Q: One tyrosine on the target both accepts nonpolar neighbours and hydrogen-bonds to the binder. It lies in a largely hydrophobic, strand-rich site on a Chitinophagaceae protein containing a late embryogenesis abundant LEA-2 subgroup domain.

The target sequence is MNWTTRITLLIGLCSTLACTAPKSFEYRDVRNIEIDKLGFDKSRIKLDLVYFNPNRFRVDIKKVDCEVYMNDQYLGRYQLDTLMRVPKQSEFVLPSSMQVDMRGVFKNALTVLLNKEVTMRVKGTTRVGKSGVFVNMPFTYEGKHKLDLLN

The starting three-helix minibinder is LRELIPEVMNAVLQSPSFQLYLYLLAKYNALHGNDDDDDEDDKKIAEAAAAEFKYYQKHFLPQ

Predicted starting complex, target first:
């Protein structure tokens, strides 16, 4: 498989359109945190995420559904199933819900207390679009994080 | 735990697939040259971005 050719094609495309690069959404705040116990080992965390869209175009987020792991331990499932319209150059709110397995939280809490990096893995799908035209994009993410549980 | 959910959403928003889609929206929005308030033009932009995204997803993006 020709990975170098794929990178070369992407670089070439960017060169012709470099004047109008998209900007990432900017995290602003978290609000209205609510934690509900669902059972002996499971809880649901609800909260509102506040972001800013600095781009001159709007986009709709129809669905985000993913599973979250930390150091290969299942932590929970994040879900957003309400169509969220993201206006151009504006703040917007993502009402978020995550079902958390408290056993996985507890197992990872010791590692974070010892001030070690954890590997976070996220696997799921998003459904994004606008004007009734959506794409379904499966994704995976893996990255090292140093979470501060003390503050 | 308060830091967990923002980090999950940031991972989603920073994923290569999501960033490519935003790039394609920006590209076709710029090529249109107008405000995206026109519903017919906005749909054409969305259709073009979706079509090109699906092509790249099928042929070029790693899983």
């Amino acid at each position: 498989m020709n990975w170098t050719t794929r990178i070369t094609l992407l670089i070439g495309l960017c060169s012709t359109l470099a004047c109008t690069a998209p900007k990432s959404f900017e995290y602003r705040d978290v609000r209205n945190i609510e934690i509900d116990k669902l059972g002996f080992d499971k809880s649901r965390i609800k909260l509102d995420l506040v972001y800013f869209n600095p781009n001159r175009f709007r986009v709709d987020i129809k669905k985000v559904d993913c599973e979250v792991y930390m150091n290969d331990q299942y932590l929970g499932r994040y879900q957003l199933d309400t169509l969220m319209r993201v206006p151009k150059q504006s703040e917007f709110v993502l009402p978020s819900s995550m079902q958390v397995d408290m056993r996985g939280v507890f197992k990872n809490a010791l590692t974070v207390l010892l001030n070690k990096e954890v590997t976070m893995r996220v696997k799921g799908t998003t459904r994004v679009g606008k004007s009734g035209v959506f794409v379904n994009m499966p994704f995976t993410y893996e990255g090292k994080h140093k979470l501060d549980l003390l503050n | 735990l308060r830091e967990l959910i923002p980090e999950v959403m940031n991972a989603v928003l920073q994923s290569p697939s999501f960033q490519l889609y935003l790039y394609l929206l920006a590209k076709y929005n710029a090529l249109h040259g107008n405000d995206d308030d026109d519903d017919e033009d906005d749909k054409k932009i969305a259709e073009a971005a979706a079509a090109e995204f699906k092509y790249y997803q099928k042929h070029f993006l790693p899983q």

Where does the evidence come from?

A: All structures and binding outcomes here are computed, and none has been measured.

Q: My colleague thinks the binder's I5F mutant binds more poorly than the starting design. Is that true?

A: No, predicted binding is comparable. In helix 1, phenylalanine keeps isoleucine's contacts with target I45, L47 and M98 but loses Y78. This greasy patch seems to accept either shape.

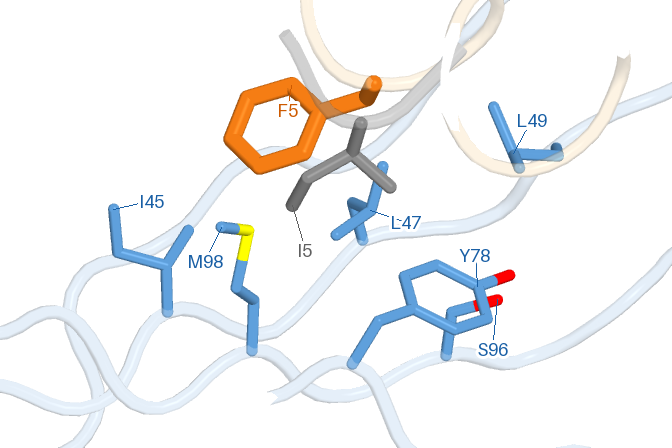
I5F near target I45, L47, Y78 and M98, with the old side chain gray, the new one orange and target residues blue. Each close-up shows one of several predicted models, with close polar atoms joined by dashes; the text goes by what most predictions agree on, which may be fewer bonds.

Q: Could E7A, D35T, I45F and E47D together weaken the interaction?

A: Yes, the prediction is far worse, with no reliable bound structure. Originally, binder E7 hydrogen-bonds to target H145, D35 pairs with K88, I45 grazes K130 and E47 rests on V133. Lost polar contacts may matter, but no substitution can be singled out.

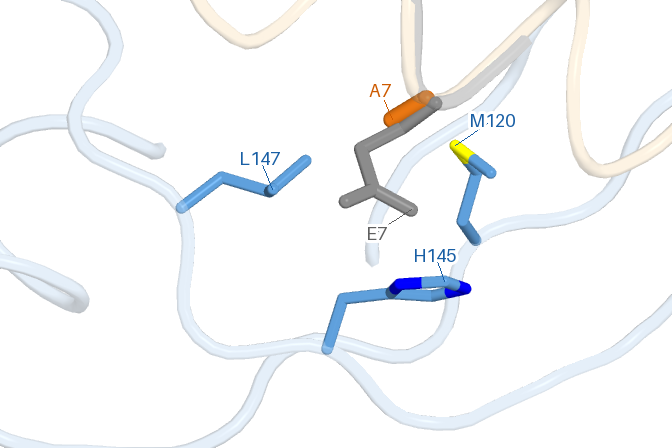
E7A near target M120, H145 and L147.

Q: Are K43Y, E47K, F53L and F60T likely to make the binder stickier?

A: No, predicted binding is about unchanged. In helix 3, Y43 leans more on target S131 and V133, while K47 draws back from V133. L53 covers target V135 and M137 as phenylalanine does, and position 60 has no lasting contact either way.

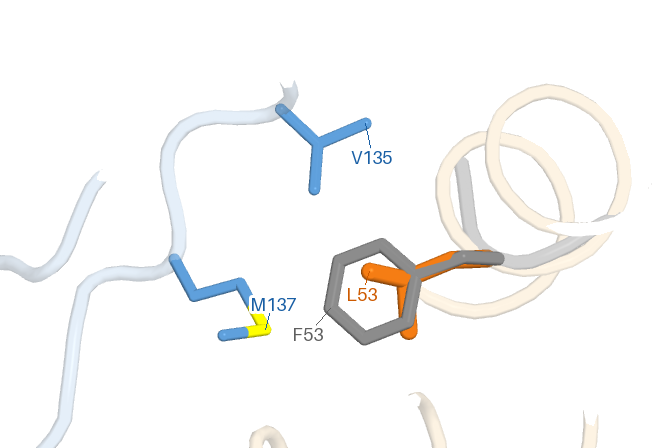
F53L near target V135 and M137.

Q: Identify the impact of L13I, Y21D, N29W and A50I.

A: Predicted binding falls sharply, and no dependable pose emerges. Beforehand, binder L13 meets target F25 and Y51, N29 meets F57, and A50 skims V133 and V135. Binder Y21 lies across target V128, G129, V135 and M137, where a charge plausibly fits badly, though any of the substitutions could contribute.

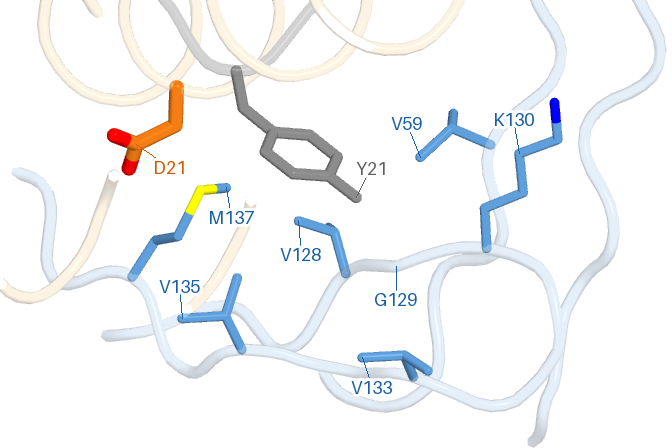
Y21D near target V128, G129, V135 and M137.

Q: Does L13K improve complementarity?

A: No, modelled binding worsens. Lysine trades leucine's packing against target F25 and Y51 for a hydrogen bond to the F25 backbone, and binder V8 and M9 lose some contacts too. That bond probably cannot repay the lost hydrophobic cover.

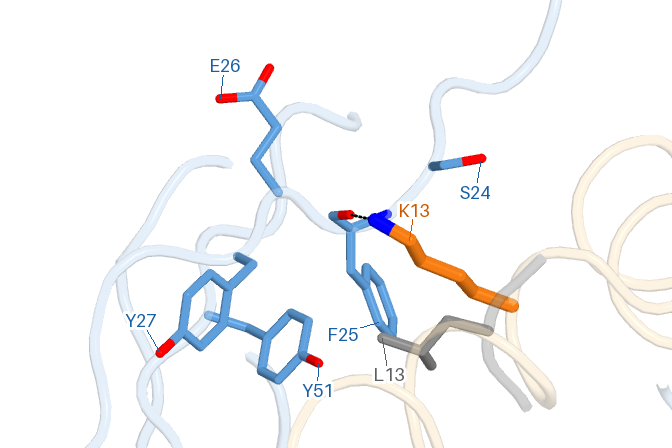
L13K near target F25 and Y51.

Q: Is my colleague right that L1Y binds more poorly than the running best?

A: Yes, according to the prediction. At the binder's N-terminus, tyrosine keeps leucine's contact with target I45 and adds V100, so the contacts do not explain the decline.

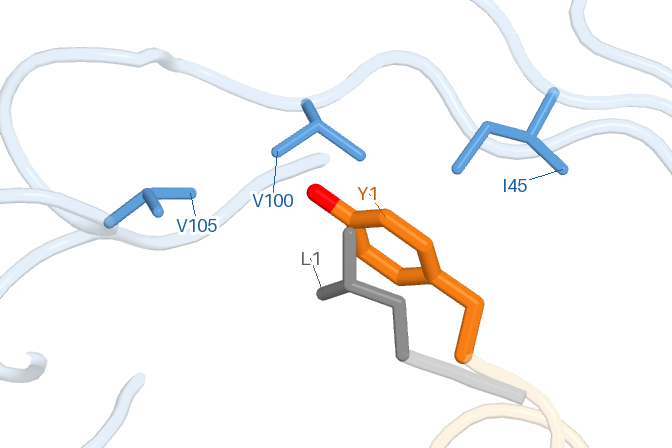
L1Y near target I45 and V100.

Q: Could H59D weaken the interaction?

A: Unlikely; it is predicted to stay similar. Neither residue holds a contact with the target from this spot in helix 3, which may be why the charge is tolerated.

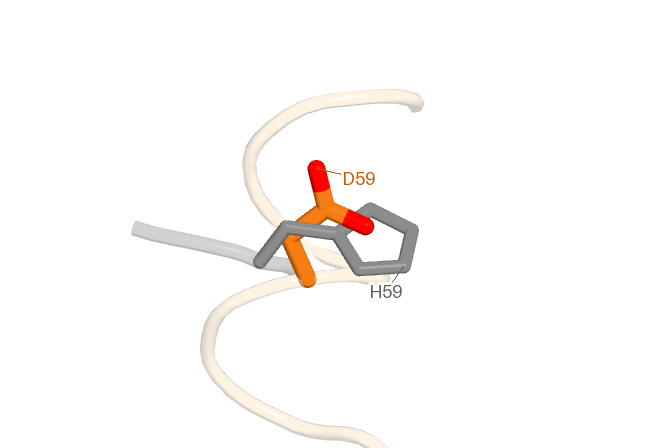
H59D, with no target residue close enough to draw.

Q: Is H59W likely to make the binder stickier?

A: No, the computed outcome is much the same. Even tryptophan finds no stable partner here. Binder D35 loses its salt bridge to target K88, as with H59D, at no apparent cost.

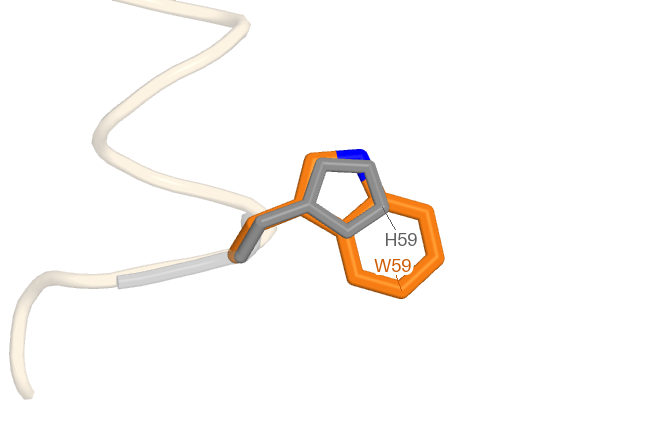
H59W, with no target residue close enough to draw.

Q: Identify the impact of Y21M, L22K, I45L and A50G.

A: Predicted binding drops steeply, leaving no trustworthy pose. Binder Y21 loses its ring, and L22, originally against target P22, F25 and F57, becomes charged. Binder I45 and A50 only brush the target, but glycine may loosen helix 3. These effects cannot be separated.

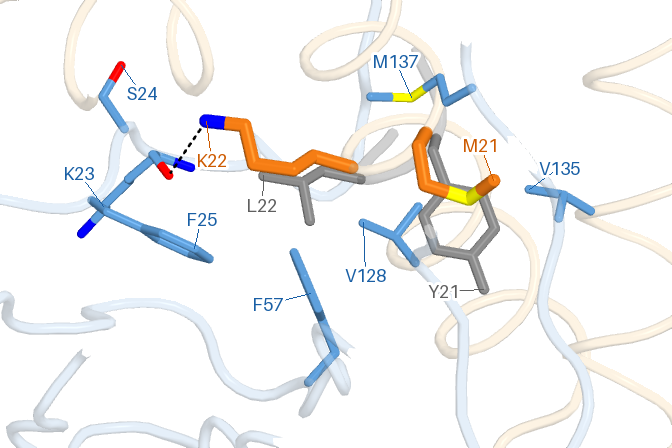
Y21M and L22K near target F25, F57, V128, V135 and M137.

Q: Does E3L improve complementarity?

A: No, predicted binding is essentially unchanged. Binder E3's hydrogen bond to the target D148 backbone disappears and leucine gains no steady partner, so that bond looks dispensable.

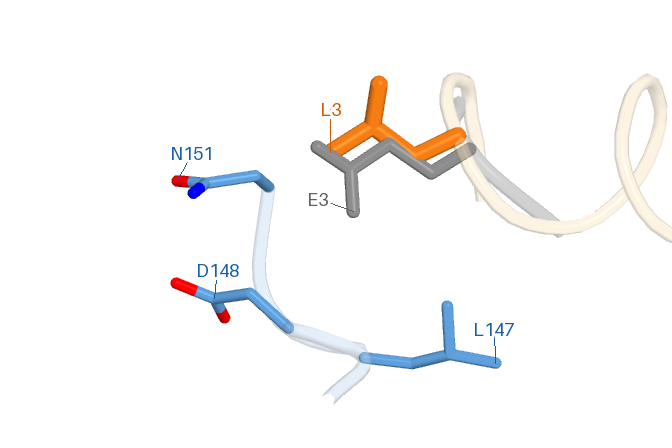
E3L near target L147, D148 and N151.

Q: My colleague expects L22A to bind more poorly than the running best. Do you agree?

A: Yes, it is predicted to be weaker. In helix 2, alanine still touches target P22 but no longer reaches F25 or F57. Leucine's length appears necessary to cover those rings.

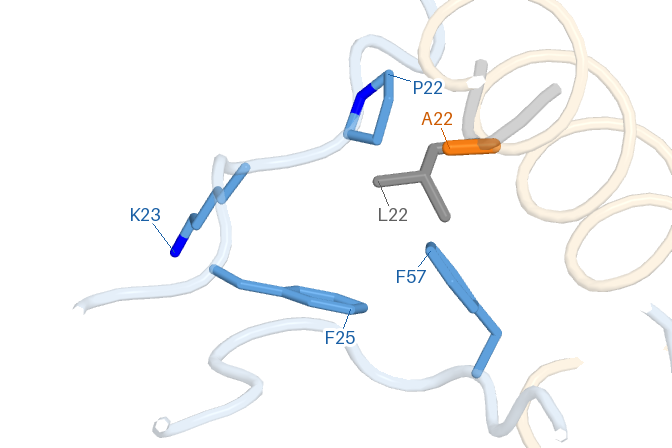
L22A near target P22, F25 and F57.

Q: Could Q63F weaken the interaction?

A: Unlikely; modelled binding stays similar. The binder's C-terminal glutamine only grazes target T140, and phenylalanine makes no persistent contact.

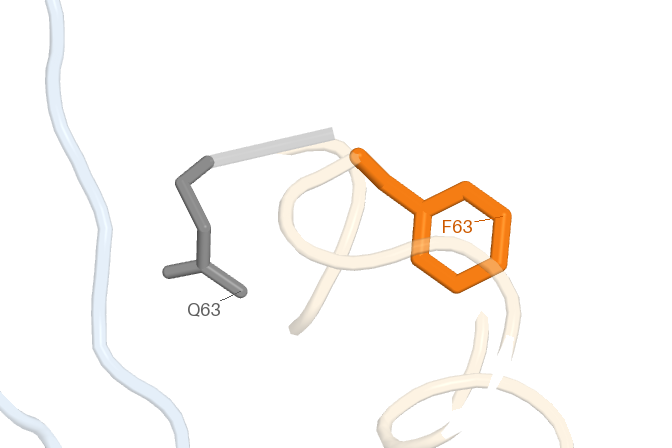
Q63F, with the old binder laid onto the new pose and no target residue close enough to draw.

Q: Is L1G likely to make the binder stickier?

A: Yes, it is predicted to be far stickier and becomes the running best. Glycine gives up leucine's contact with target I45 and just brushes D148, while binder R2 leaves target I33. The contacts do not explain the gain. Given L1Y, bulk at this terminus may hinder the seating of helix 1.

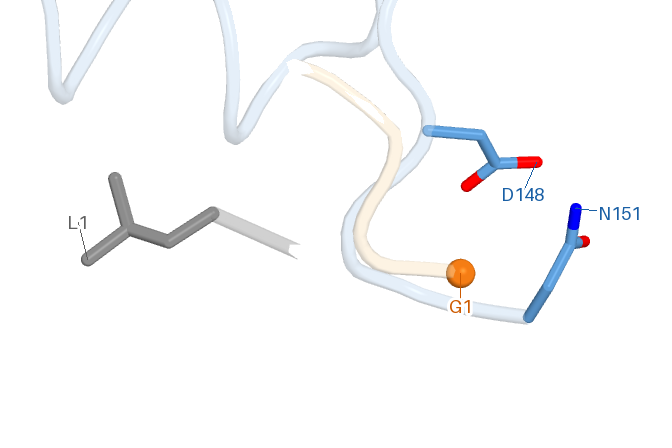
L1G near target D148 and N151, with the old binder laid onto the new pose.

Q: Identify the impact of A11V on this new running best.

A: Predicted binding is about the same. Valine keeps alanine's contact with target Y141 and adds V122, while binder E7 exchanges target M120 for L147. There seems to be room, but no reward for filling it.

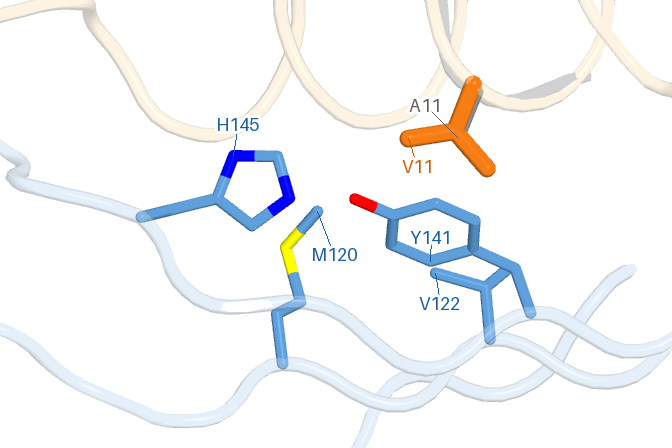
A11V near target V122 and Y141.

Q: Does V12L improve complementarity?

A: No, modelled binding is far worse. Valine sits against target V64 and F139, whereas leucine ends up at target I45 as the binder shifts. Binder L4 also loses target L75, and I5 loses Y78 and M98. The longer side chain probably cannot fit the original space.

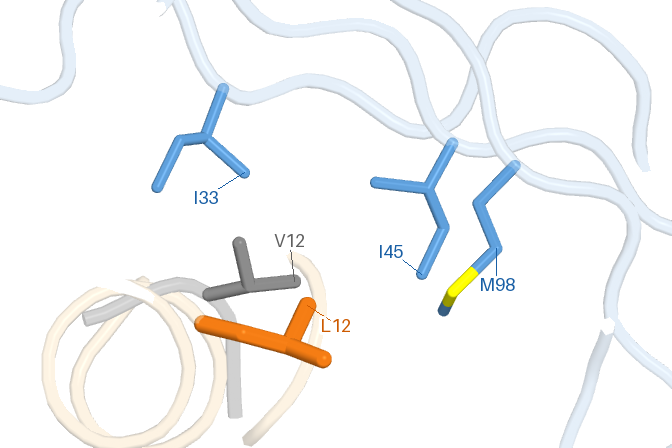
V12L near target I33, I45 and M98, with the old binder laid onto the new pose.

Q: My colleague thinks I5F, V12A, D42N and E47I together bind more poorly than the running best. Is that so?

A: No, predicted binding is stronger, and this mutant becomes the running best. F5 keeps target L47 but not Y78 or M98, and A12 keeps F139 but not V64. N42 replaces salt bridges to target R58 and K130 with a hydrogen bond to K130, while position 47 still only skims V133.

Binder A11, F18 and Q19 gain contacts with target V122, T126 and S24, respectively. A smaller residue 12 might let the helices settle closer, but no substitution can be credited individually.

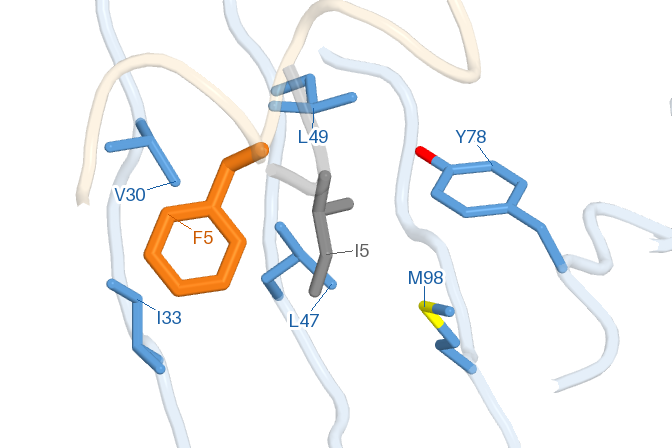
I5F near target L47, Y78 and M98.

Q: Could F5L weaken the interaction?

A: Unlikely; the prediction stays similar, so F5 is retained. Leucine keeps target L47 and adds I45, while binder F18 loses target T126. As with I5F alone, the exact hydrophobic shape seems to matter little.

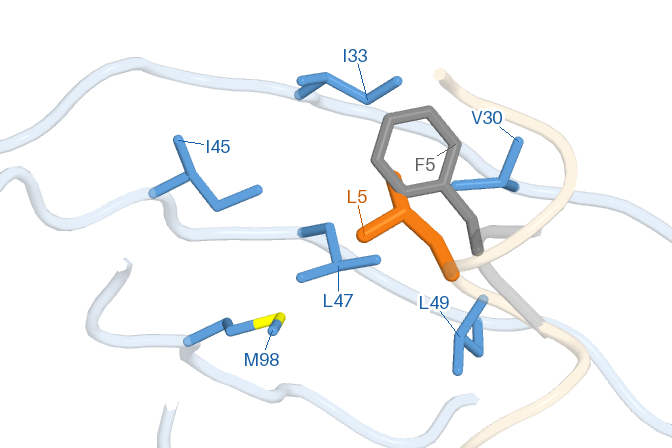
F5L near target I45 and L47.

Q: Which design comes out best overall?

A: The one carrying L1G, I5F, V12A, D42N and E47I, which has a confidently modelled interface and far better predicted binding than the start.

Its sequence is GRELFPEVMNAALQSPSFQLYLYLLAKYNALHGNDDDDDEDNKKIAIAAAAEFKYYQKHFLPQ

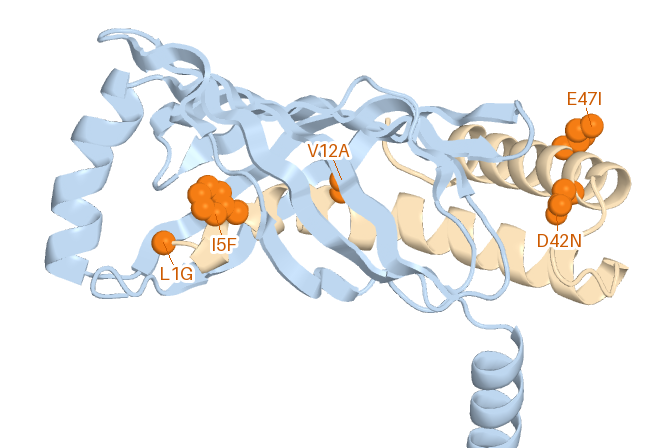
The final complex, with the target pale blue, the binder pale orange and side chains that differ from the start as orange spheres.

Q: What does this target want from a binder?

A: The predictions favor hydrophobic side chains of the right size along helices 1 and 2. Binder L13 covers target F25 and Y51, and L22 covers P22, F25 and F57. Position 12 favors valine or alanine against target F139, position 5 accepts isoleucine, leucine or phenylalanine, and position 1 does best as glycine.

Binder M9 and F18 also make broad nonpolar contacts and N10 hydrogen-bonds to target Y51, though none of these is varied. Binder Y21 covers the target's V128 to M137 patch, but is changed only alongside other residues. An acidic binder loop faces target R58, K88 and K130, while substitutions at binder positions 3, 59 and 63 make little difference.

The predictions argue against bulk at position 1, leucine at 12, lysine at 13 and trimming 22 to alanine.